An aspartate stands out from a helix of the target, a zinc-binding protein from the Terrabacteria group, its charged side chain surrounded by small alanines. A 78-residue helical minibinder is modelled against this surface. Nothing here comes from the bench: structures and binding outcomes alike are computed.

The target sequence: MSDKSCGTNGTMLFACSGGSNVAQIANDAAKALDRAGKGRMYCAIGVASRLPTFIETANKADVRVALDGCEAHCLKKGFEAAGVSVDVHVVVTDLGIEKGHHFDYTPEEVARVADAVASALGAQRHLSAGGSGGGAYPRDP

The starting binder: GPEVDDQELLAIGRRYFERYIESGLSPSAAKYQLFVDEEFQREFEREARRKGYSRREAEEILRNIAEYLKEEEERRRQ

Structure prediction before any mutation:
Amino acid sequence: MSDKSCGTNGTMLFACSGGSNVAQIANDAAKALDRAGKGRMYCAIGVASRLPTFIETANKADVRVALDGCEAHCLKKGFEAAGVSVDVHVVVTDLGIEKGHHFDYTPEEVARVADAVASALGAQRHLSAGGSGGGAYPRDP
Amino acid sequence: GPEVDDQELLAIGRRYFERYIESGLSPSAAKYQLFVDEEFQREFEREARRKGYSRREAEEILRNIAEYLKEEEERRRQ
């Protein structure tokens, strides 16, 4: 995909892809969100490894989403160490999903995570539009 | 709801979506399952390419189909 895309094309999705079920859920949710037009999957390991091209590209995003599987927060910590901001951080275990065997997860769990990210992106778009404070604001042209 | 014009592509989406519903998934989970099911994705992409759609057009059509099918099922359950 070229970077000339509009709307959610400025949103990058970075997913945990470790061996646990919660990492697999994070990756599947990111795939679903990408295909649903809510963002574009990008390489988390390239950023966490501090490869300059990956950092430079990640810094150009309007919104960076880090999908961590569990409380270790590997993606968020790796991005912080690389000096790359995380605008939306979702952790699969925070959504009531227990870490366990890597194939032990369901489409309902993937949907729950994907919906949580989509909701957070809606809130982030509101904040990025220059609003301050909390709650819902009317949107005018 | 979203308008879906391509009846052949809709039929492919409906066939998979209904299987997910019959397996017990909620309408929301069945919608997301279309996006992660690689068998469906391969069949859908192949047919869209055969019909001359660009990748971007096929993605947009898929998003409309997925939302349409979810909304249709939600209405049935009301």
């Amino acid at each position: 995909m070229s970077d000339k895309s509009c709307g959610t094309n400025g949103t990058m999705l970075f997913a945990c892809s470790g061996g646990s079920n919660v990492a697999q859920i994070a990756n599947d949710a990111a795939k679903a969100l990408d295909r649903a037009g809510k963002g574009r999957m990008y390489c988390a390991i390239g950023v966490a490894s501090r490869l300059p091209t990956f950092i430079e590209t990640a810094n150009k995003a309007d919104v960076r989403v880090a999908l961590d599987g569990c409380e270790a927060h590997c993606l968020k910590k790796g991005f912080e160490a690389a000096g790359v901001s995380v605008d939306v951080h979702v952790v699969v275990t925070d959504l009531g999903i227990e870490k366990g065997h890597h194939f032990d997860y369901t489409p309902e769990e993937v949907a729950r995570v994907a919906d949580a990210v989509a909701s957070a992106l809606g809130a982030q778009r509101h904040l990025s539009a220059g609003g301050s404070g909390g709650g819902a604001y009317p949107r005018d042209p | 709801g979203p308008e879906v014009d391509d009846q052949e592509l809709l039929a492919i989406g409906r066939r998979y979506f209904e299987r997910y519903i019959e397996s017990g998934l909620s309408p929301s989970a069945a919608k997301y399952q279309l996006f992660v099911d690689e068998e469906f994705q391969r069949e859908f992409e192949r047919e869209a390419r055969r019909k001359g759609y660009s990748r971007r057009e096929a993605e947009e059509i898929l998003r409309n189909i997925a939302e349409y099918l979810k909304e249709e099922e939600e209405r049935r359950r009301q």

The binder's second helix lies across two target helices, one carrying that aspartate, Asp115, and the other Arg35. Mutations are always in the binder, and each design is built on and compared with the incumbent, the best so far.

## Design 1

Q: What comes of Q41A in the third helix and R56F in the fourth?

A: A large predicted loss. Binder Gln41 rests against target Arg35, while binder Arg56 only grazes target Lys4. Alanine shortens the first side chain and phenylalanine removes the charge of the second, but the model finds no reliable placement for the variant, so the cause stays open.

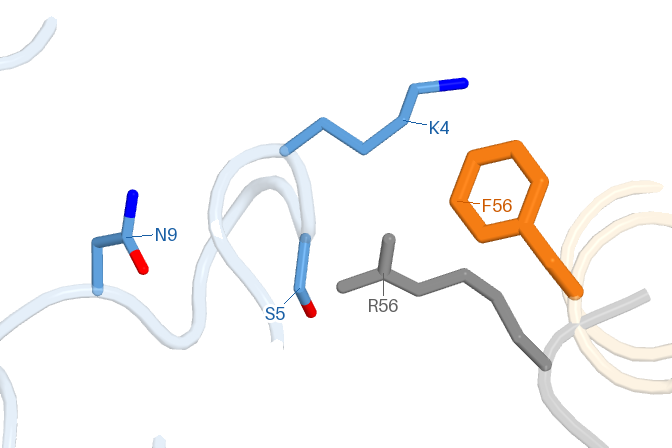
R56F near target Lys4, Ser5 and Asn9, with the old side chain gray, the new one orange and target residues blue. These views use one predicted model apiece and draw its polar contacts as dashes; the description keeps to bonds found in a majority of the models.

## Design 2

Q: Suppose two second-helix rings change, Y32F and F35Y, along with E3G near the N-terminus?

A: This is a poorer predicted binder. Phe32 keeps the tyrosine's packing on target Ala111, Ala114 and Asp115 but lacks the hydroxyl that hydrogen-bonds to Asp115. Tyr35 repeats the phenylalanine's contacts, and position 3 makes no steady ones. The missing bond is a plausible cause, though it is not tested alone.

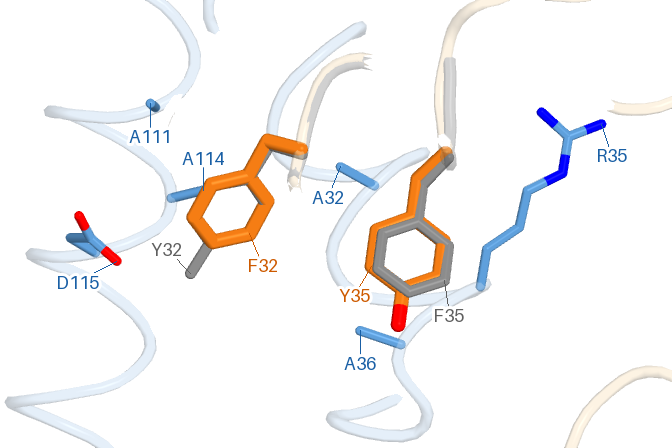
Y32F and F35Y by target Arg35, Ala111 and Asp115, with the old binder overlaid on the new pose.

## Design 3

Q: How does the binder take V36I in the second helix and E45Y in the third?

A: It is more likely to bind, by the model, and both mutations pass into the new incumbent. Binder Val36 touches target Asp28 and Ala32; isoleucine keeps only Ala32. A larger hydrophobic group may suit that alanine surface, but position 45 changes too, without steady target contact, and the contacts leave the gain unexplained.

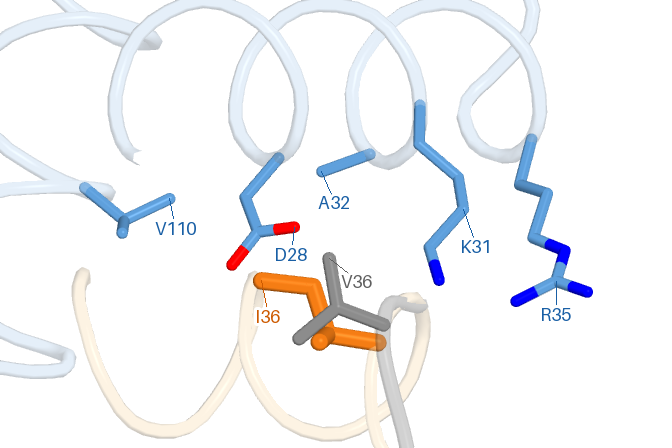
V36I beside target Asp28, Ala32 and Val110.

## Design 4

Q: What if neighboring second-helix positions turn polar, with F35D and I36N?

A: The pair is predicted to destabilize the complex severely. In the incumbent, binder Phe35 covers target Ala32, Arg35 and Ala36, and binder Ile36 shares Ala32. The variant has no dependable pose. Alanine methyl groups offer polar side chains nothing in exchange for shed water, which probably outweighs any attraction between the new aspartate and target Arg35.

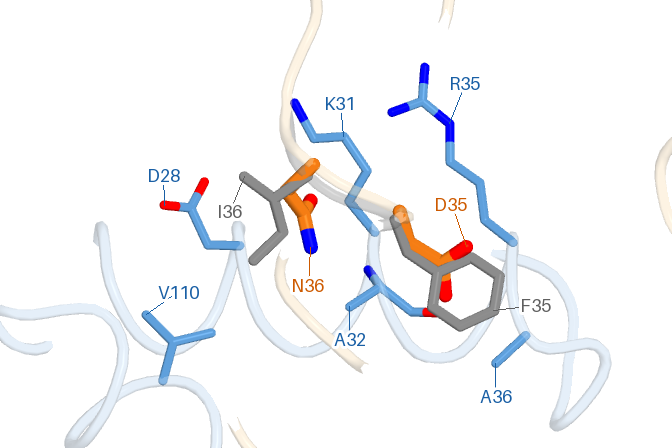
F35D and I36N, laid onto the earlier pose, near target Ala32, Arg35 and Ala36.

## Design 5

Q: Where do S28Q and Q33L in the second helix lead, with I65V in the fourth?

A: To a much poorer predicted binder. Binder Ser28 hydrogen-bonds to target Asp115, whereas the longer glutamine merely leans on it. Binder Leu33 adds target Glu108 to the existing Pro107 contact, and position 65 stays off the interface. The pose shifts, breaking binder Ser26's hydrogen bonds to Glu108 and bringing binder Lys31 near the like-charged target Lys38. No single mutation can be blamed.

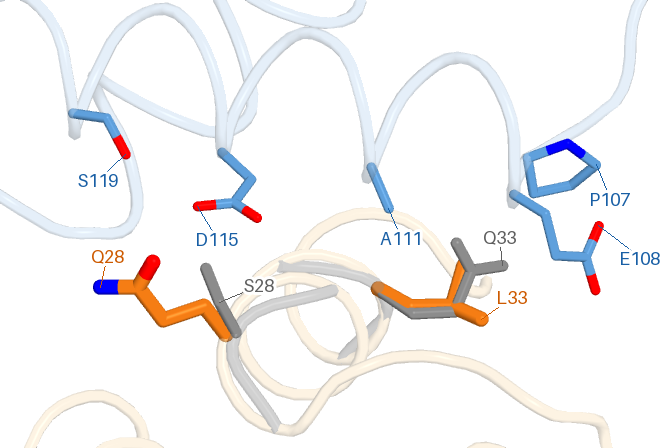
S28Q and Q33L by target Pro107, Glu108 and Asp115, with the old binder overlaid on the new pose.

## Design 6

Q: And a smaller and a larger side chain in the second helix, S28A and F35W?

A: By the model, binding becomes far less likely, and no pose can be trusted. Alanine cannot make the serine's hydrogen bond to target Asp115, and tryptophan may be too bulky for the phenylalanine's place over target Ala32, Arg35 and Ala36. Either could account for the result.

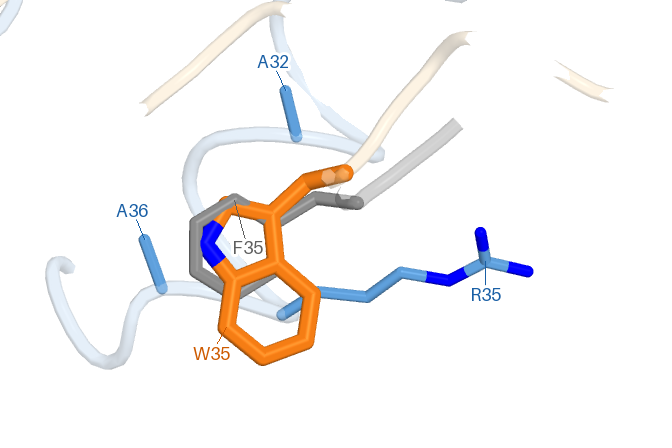
F35W against target Ala32, Arg35 and Ala36.

## Design 7

Q: How do S28Q and Q33L fare alongside E22R in the first helix?

A: They bring a predicted loss. This time binder Gln28 hydrogen-bonds to target Asp115 and Ser119, and binder Leu33 spreads over target Pro107, Glu108 and Ala111. Position 22 has no steady contact. The binder shifts, and its Ser26 trades target Glu108 for Asp115. Extra hydrogen bonds at one position evidently need not improve the whole fit.

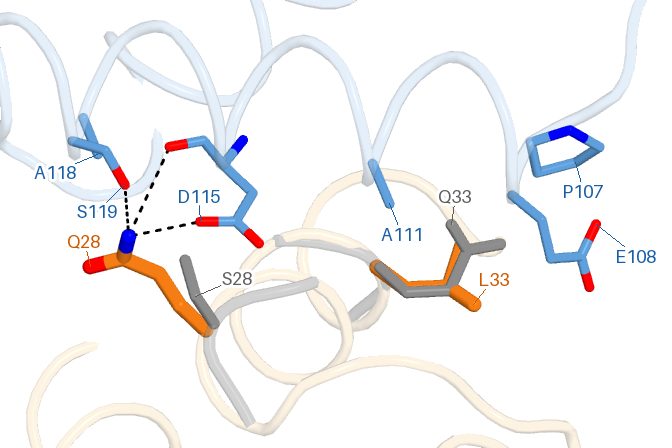
S28Q and Q33L near target Glu108, Asp115 and Ser119, with the old binder overlaid on the new pose.

## Design 8

Q: What follows from L25Y in the loop before the second helix, together with Y32M and R63L?

A: The combination is predicted to destabilize the complex. Binder Tyr25 only brushes target Pro107, where leucine packs. Met32 keeps target Ala111 and Ala114 but loses Asp115. Leu63, in the fourth helix, keeps target Ala36 but gives up Gly37 and the arginine's hydrogen bond to the Arg35 backbone. Binder Ser26 and Ser28 lose their bonds too, so the cost is probably shared.

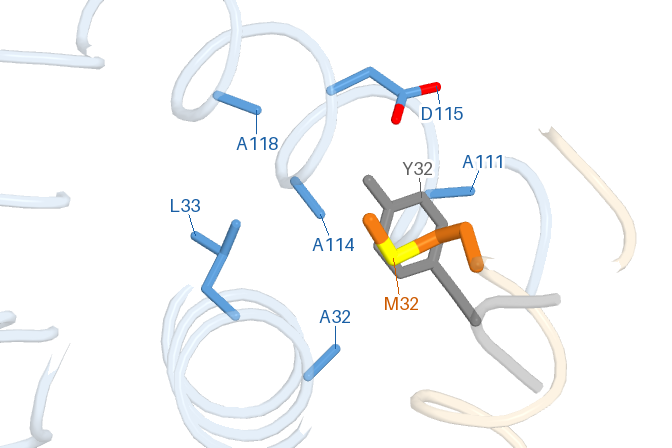
Y32M among target Ala111, Ala114 and Asp115.

## Design 9

Q: What happens when Y32L and the third-helix mutation F40A remove two rings?

A: The predicted loss is large. Binder Leu32 hardly reaches target Ala111 and Asp115, the pose moves, and binder Ser26 and Ser28 lose their hydrogen bonds. Leucine has neither the reach nor the hydroxyl of tyrosine. Binder Phe40 makes no steady target contact, but may support the binder's own fold.

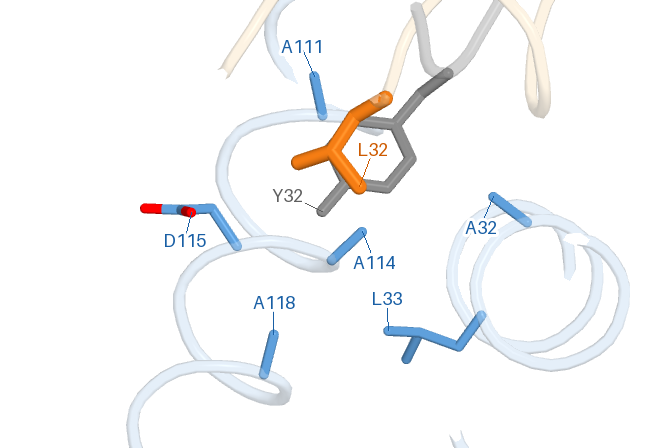
Y32L near target Ala111, Ala114 and Asp115.

## Design 10

Q: What does S28Q do when its only companion is D5S, near the N-terminus?

A: The design is far less likely to bind, by the model. Binder Gln28 preserves the hydrogen bond to target Asp115 and adds packing, while position 5 has no steady contact, so the contacts do not explain the drop. Perhaps the longer, more flexible glutamine fits this close approach less comfortably than serine.

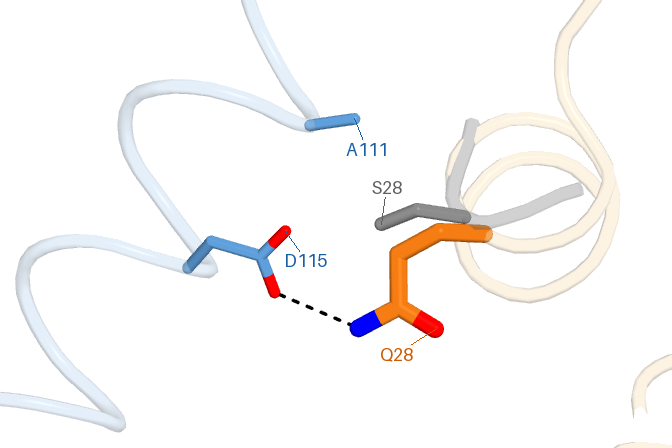
S28Q beside target Ala111 and Asp115.

## Design 11

Q: How about Q33L with L25I in the loop and K70Q in the fourth helix?

A: This is a better predicted binder, and all three mutations join the incumbent. Binder Leu33 covers target Pro107, Glu108 and Ala111, where glutamine touches only the proline; leucine plausibly suits their nonpolar carbons. Binder Ile25 moves from Pro107 to Glu108, and position 70 makes no steady contact.

The pose shifts, letting binder Tyr32 reach target Leu33 and Ala36, although binder Ser26 loses its bonds to Glu108 and binder Lys31 nears target Lys38. Design 5 shares those changes, so they cannot alone explain the gain. One difference is that Ser28 remains here, bonded to Asp115.

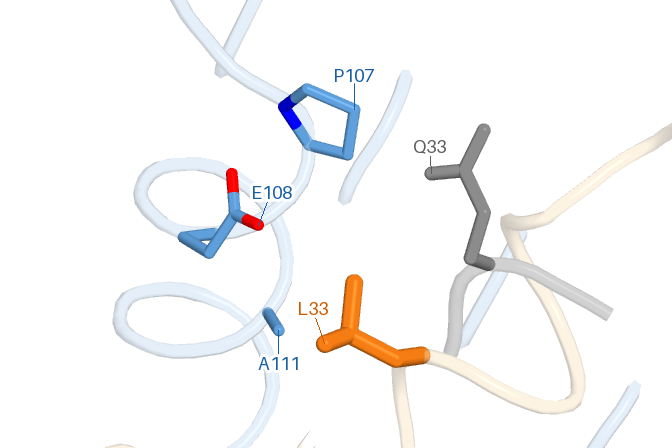
Q33L against target Pro107, Glu108 and Ala111.

## Design 12

Q: On this incumbent, what do S28Q and Y32L do?

A: They are predicted to destabilize the complex greatly. Binder Tyr32 now spans target Leu33, Ala36, Ala111, Ala114, Asp115 and Ala118; leucine retains only Leu33 and Ala114. Binder Gln28 skims Asp115 without the serine's hydrogen bond. The pose slides, and binder Ile36 leaves target Pro107 and Ala111 for Asp28 and Lys31.

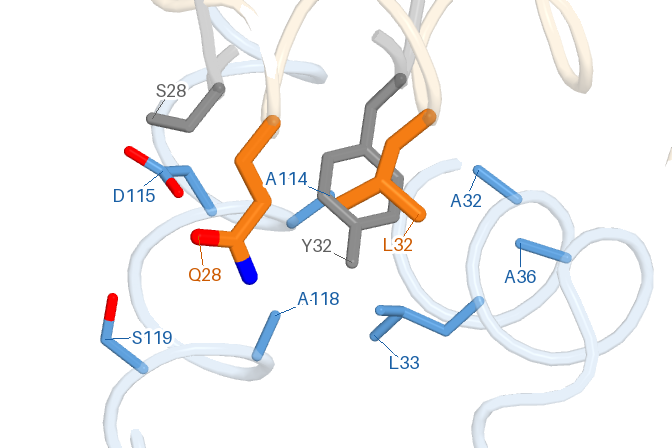
Y32L and S28Q near target Leu33, Ala114 and Asp115.

## Design 13

Q: What if S28Q is paired with F40A instead?

A: The result is a poorer predicted binder. Binder Gln28 makes only glancing contact with target Asp115, and binder Leu33 lets go of target Glu108, though binder Tyr32 picks up target Lys38. Position 40 remains off the interface. The lost hydrogen bond may contribute, as may weaker packing inside the binder.

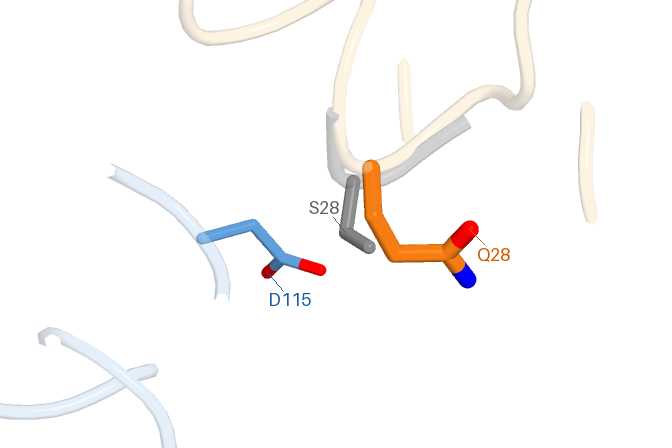
S28Q next to target Asp115.

## Design 14

Q: How does I65V combine with S28Q and Y32L?

A: For a large predicted loss. Binder Gln28 touches target Asp115 without a hydrogen bond, and Leu32 covers only target Ala114 and Asp115. Val65 makes no steady contact, but elsewhere in its helix Arg63 leaves target Ala36 and Glu67 loses a salt bridge to target Lys38.

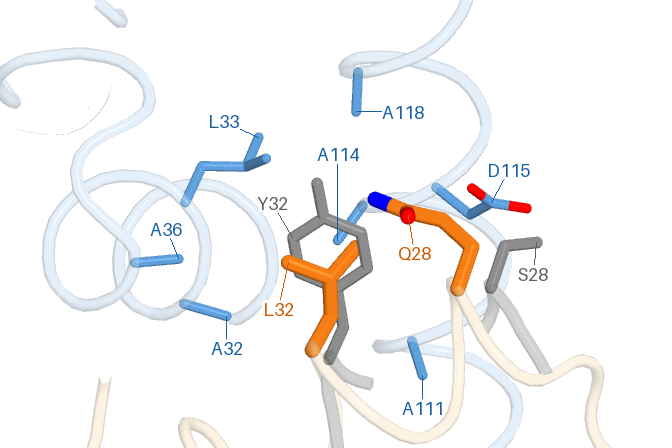
Y32L and S28Q by target Ala114, Asp115 and Ala118.

## Design 15

Q: And S28Q and Y32L with N64D, in the fourth helix?

A: The model makes this design much less likely to bind. The new charge finds no steady target partner. Binder Gln28 scarcely meets target Asp115, and Leu32 reaches only target Ala114 and Asp115, leaving the tyrosine's other partners behind.

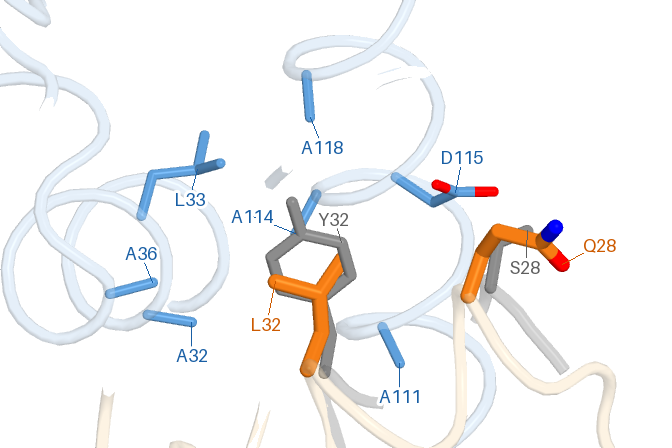
Y32L and S28Q facing target Ala111, Ala114 and Asp115.

## Design 16

Q: What about S28Q and Y32L with E3V, near the N-terminus?

A: It is a far poorer predicted binder. Position 3 stays clear of the target. Binder Gln28 does hydrogen-bond to target Asp115, yet Leu32 again covers only Ala114 and Asp115, and binder Leu33 loses target Glu108. That bond apparently cannot make up for the missing ring.

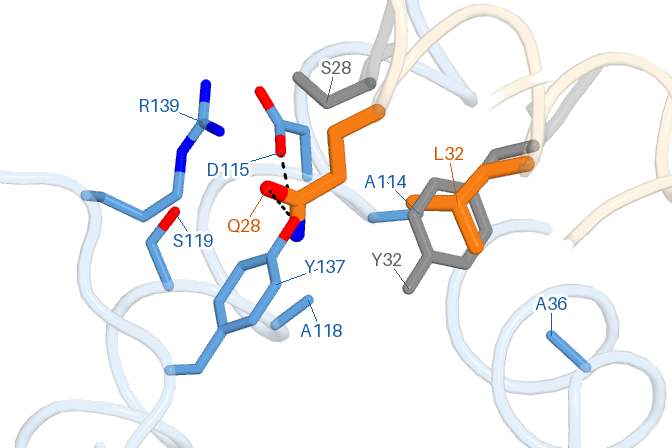
Y32L and S28Q close to target Ala114, Asp115 and Ser119.

## Design 17

Q: What comes of two longer side chains early in the second helix, S28K and A29L?

A: A predicted loss, and the incumbent stands. Binder Lys28 replaces the hydrogen bond to target Asp115 with a salt bridge, and Leu29 extends from target Ala111 to Arg112 and Asp115. However, binder Ile25 and Leu33 lose target Glu108, and binder Tyr32 loses target Ala118. The added bulk may hold the helices apart.

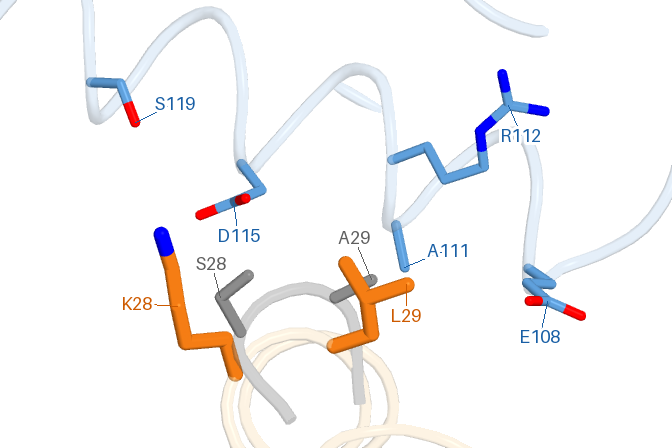
A29L and S28K near target Ala111, Arg112 and Asp115.

## What the predictions favor

The overall best is design 11, a far better predicted binder than the start, with a confidently modelled interface. It carries L25I, Q33L, V36I, E45Y and K70Q.

Its sequence: GPEVDDQELLAIGRRYFERYIESGISPSAAKYLLFIDEEFQREFYREARRKGYSRREAEEILRNIAEYLQEEEERRRQ

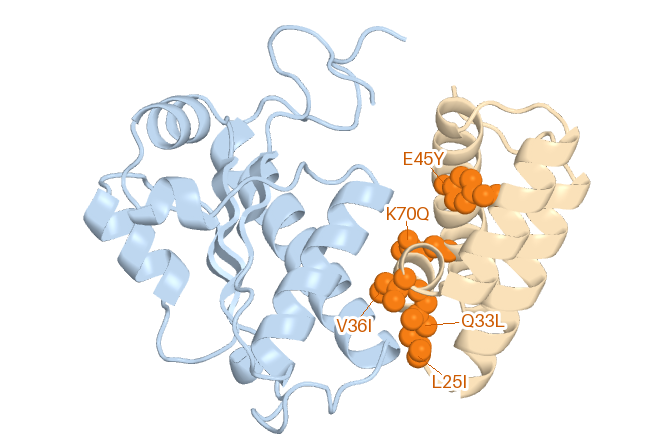
The whole final complex, with the target pale blue, the binder pale orange and side chains that differ from the start as orange spheres.

Because mutations always come in groups, preferences at single positions are inferences. The predictions favor a binder whose second helix lies close against the target's alanines. Binder position 32 suits tyrosine, whose broad ring bridges both target helices. Position 28 suits serine, a short hydrogen-bond donor to target Asp115, with a small alanine beside it at 29. Binder Phe35 covers target Ala32, Arg35 and Ala36, while branched hydrophobic residues at binder positions 25, 33 and 36 cover the stretch from target Pro107 to Ala111. At the edge, binder Arg63 bonds to the target's Arg35 backbone, and binder Glu67 pairs with target Lys38.

The predictions weigh against polar replacements at binder positions 35 and 36, longer side chains at 28 and 29, and giving up the tyrosine at 32, even where the substitute offers an attractive new contact.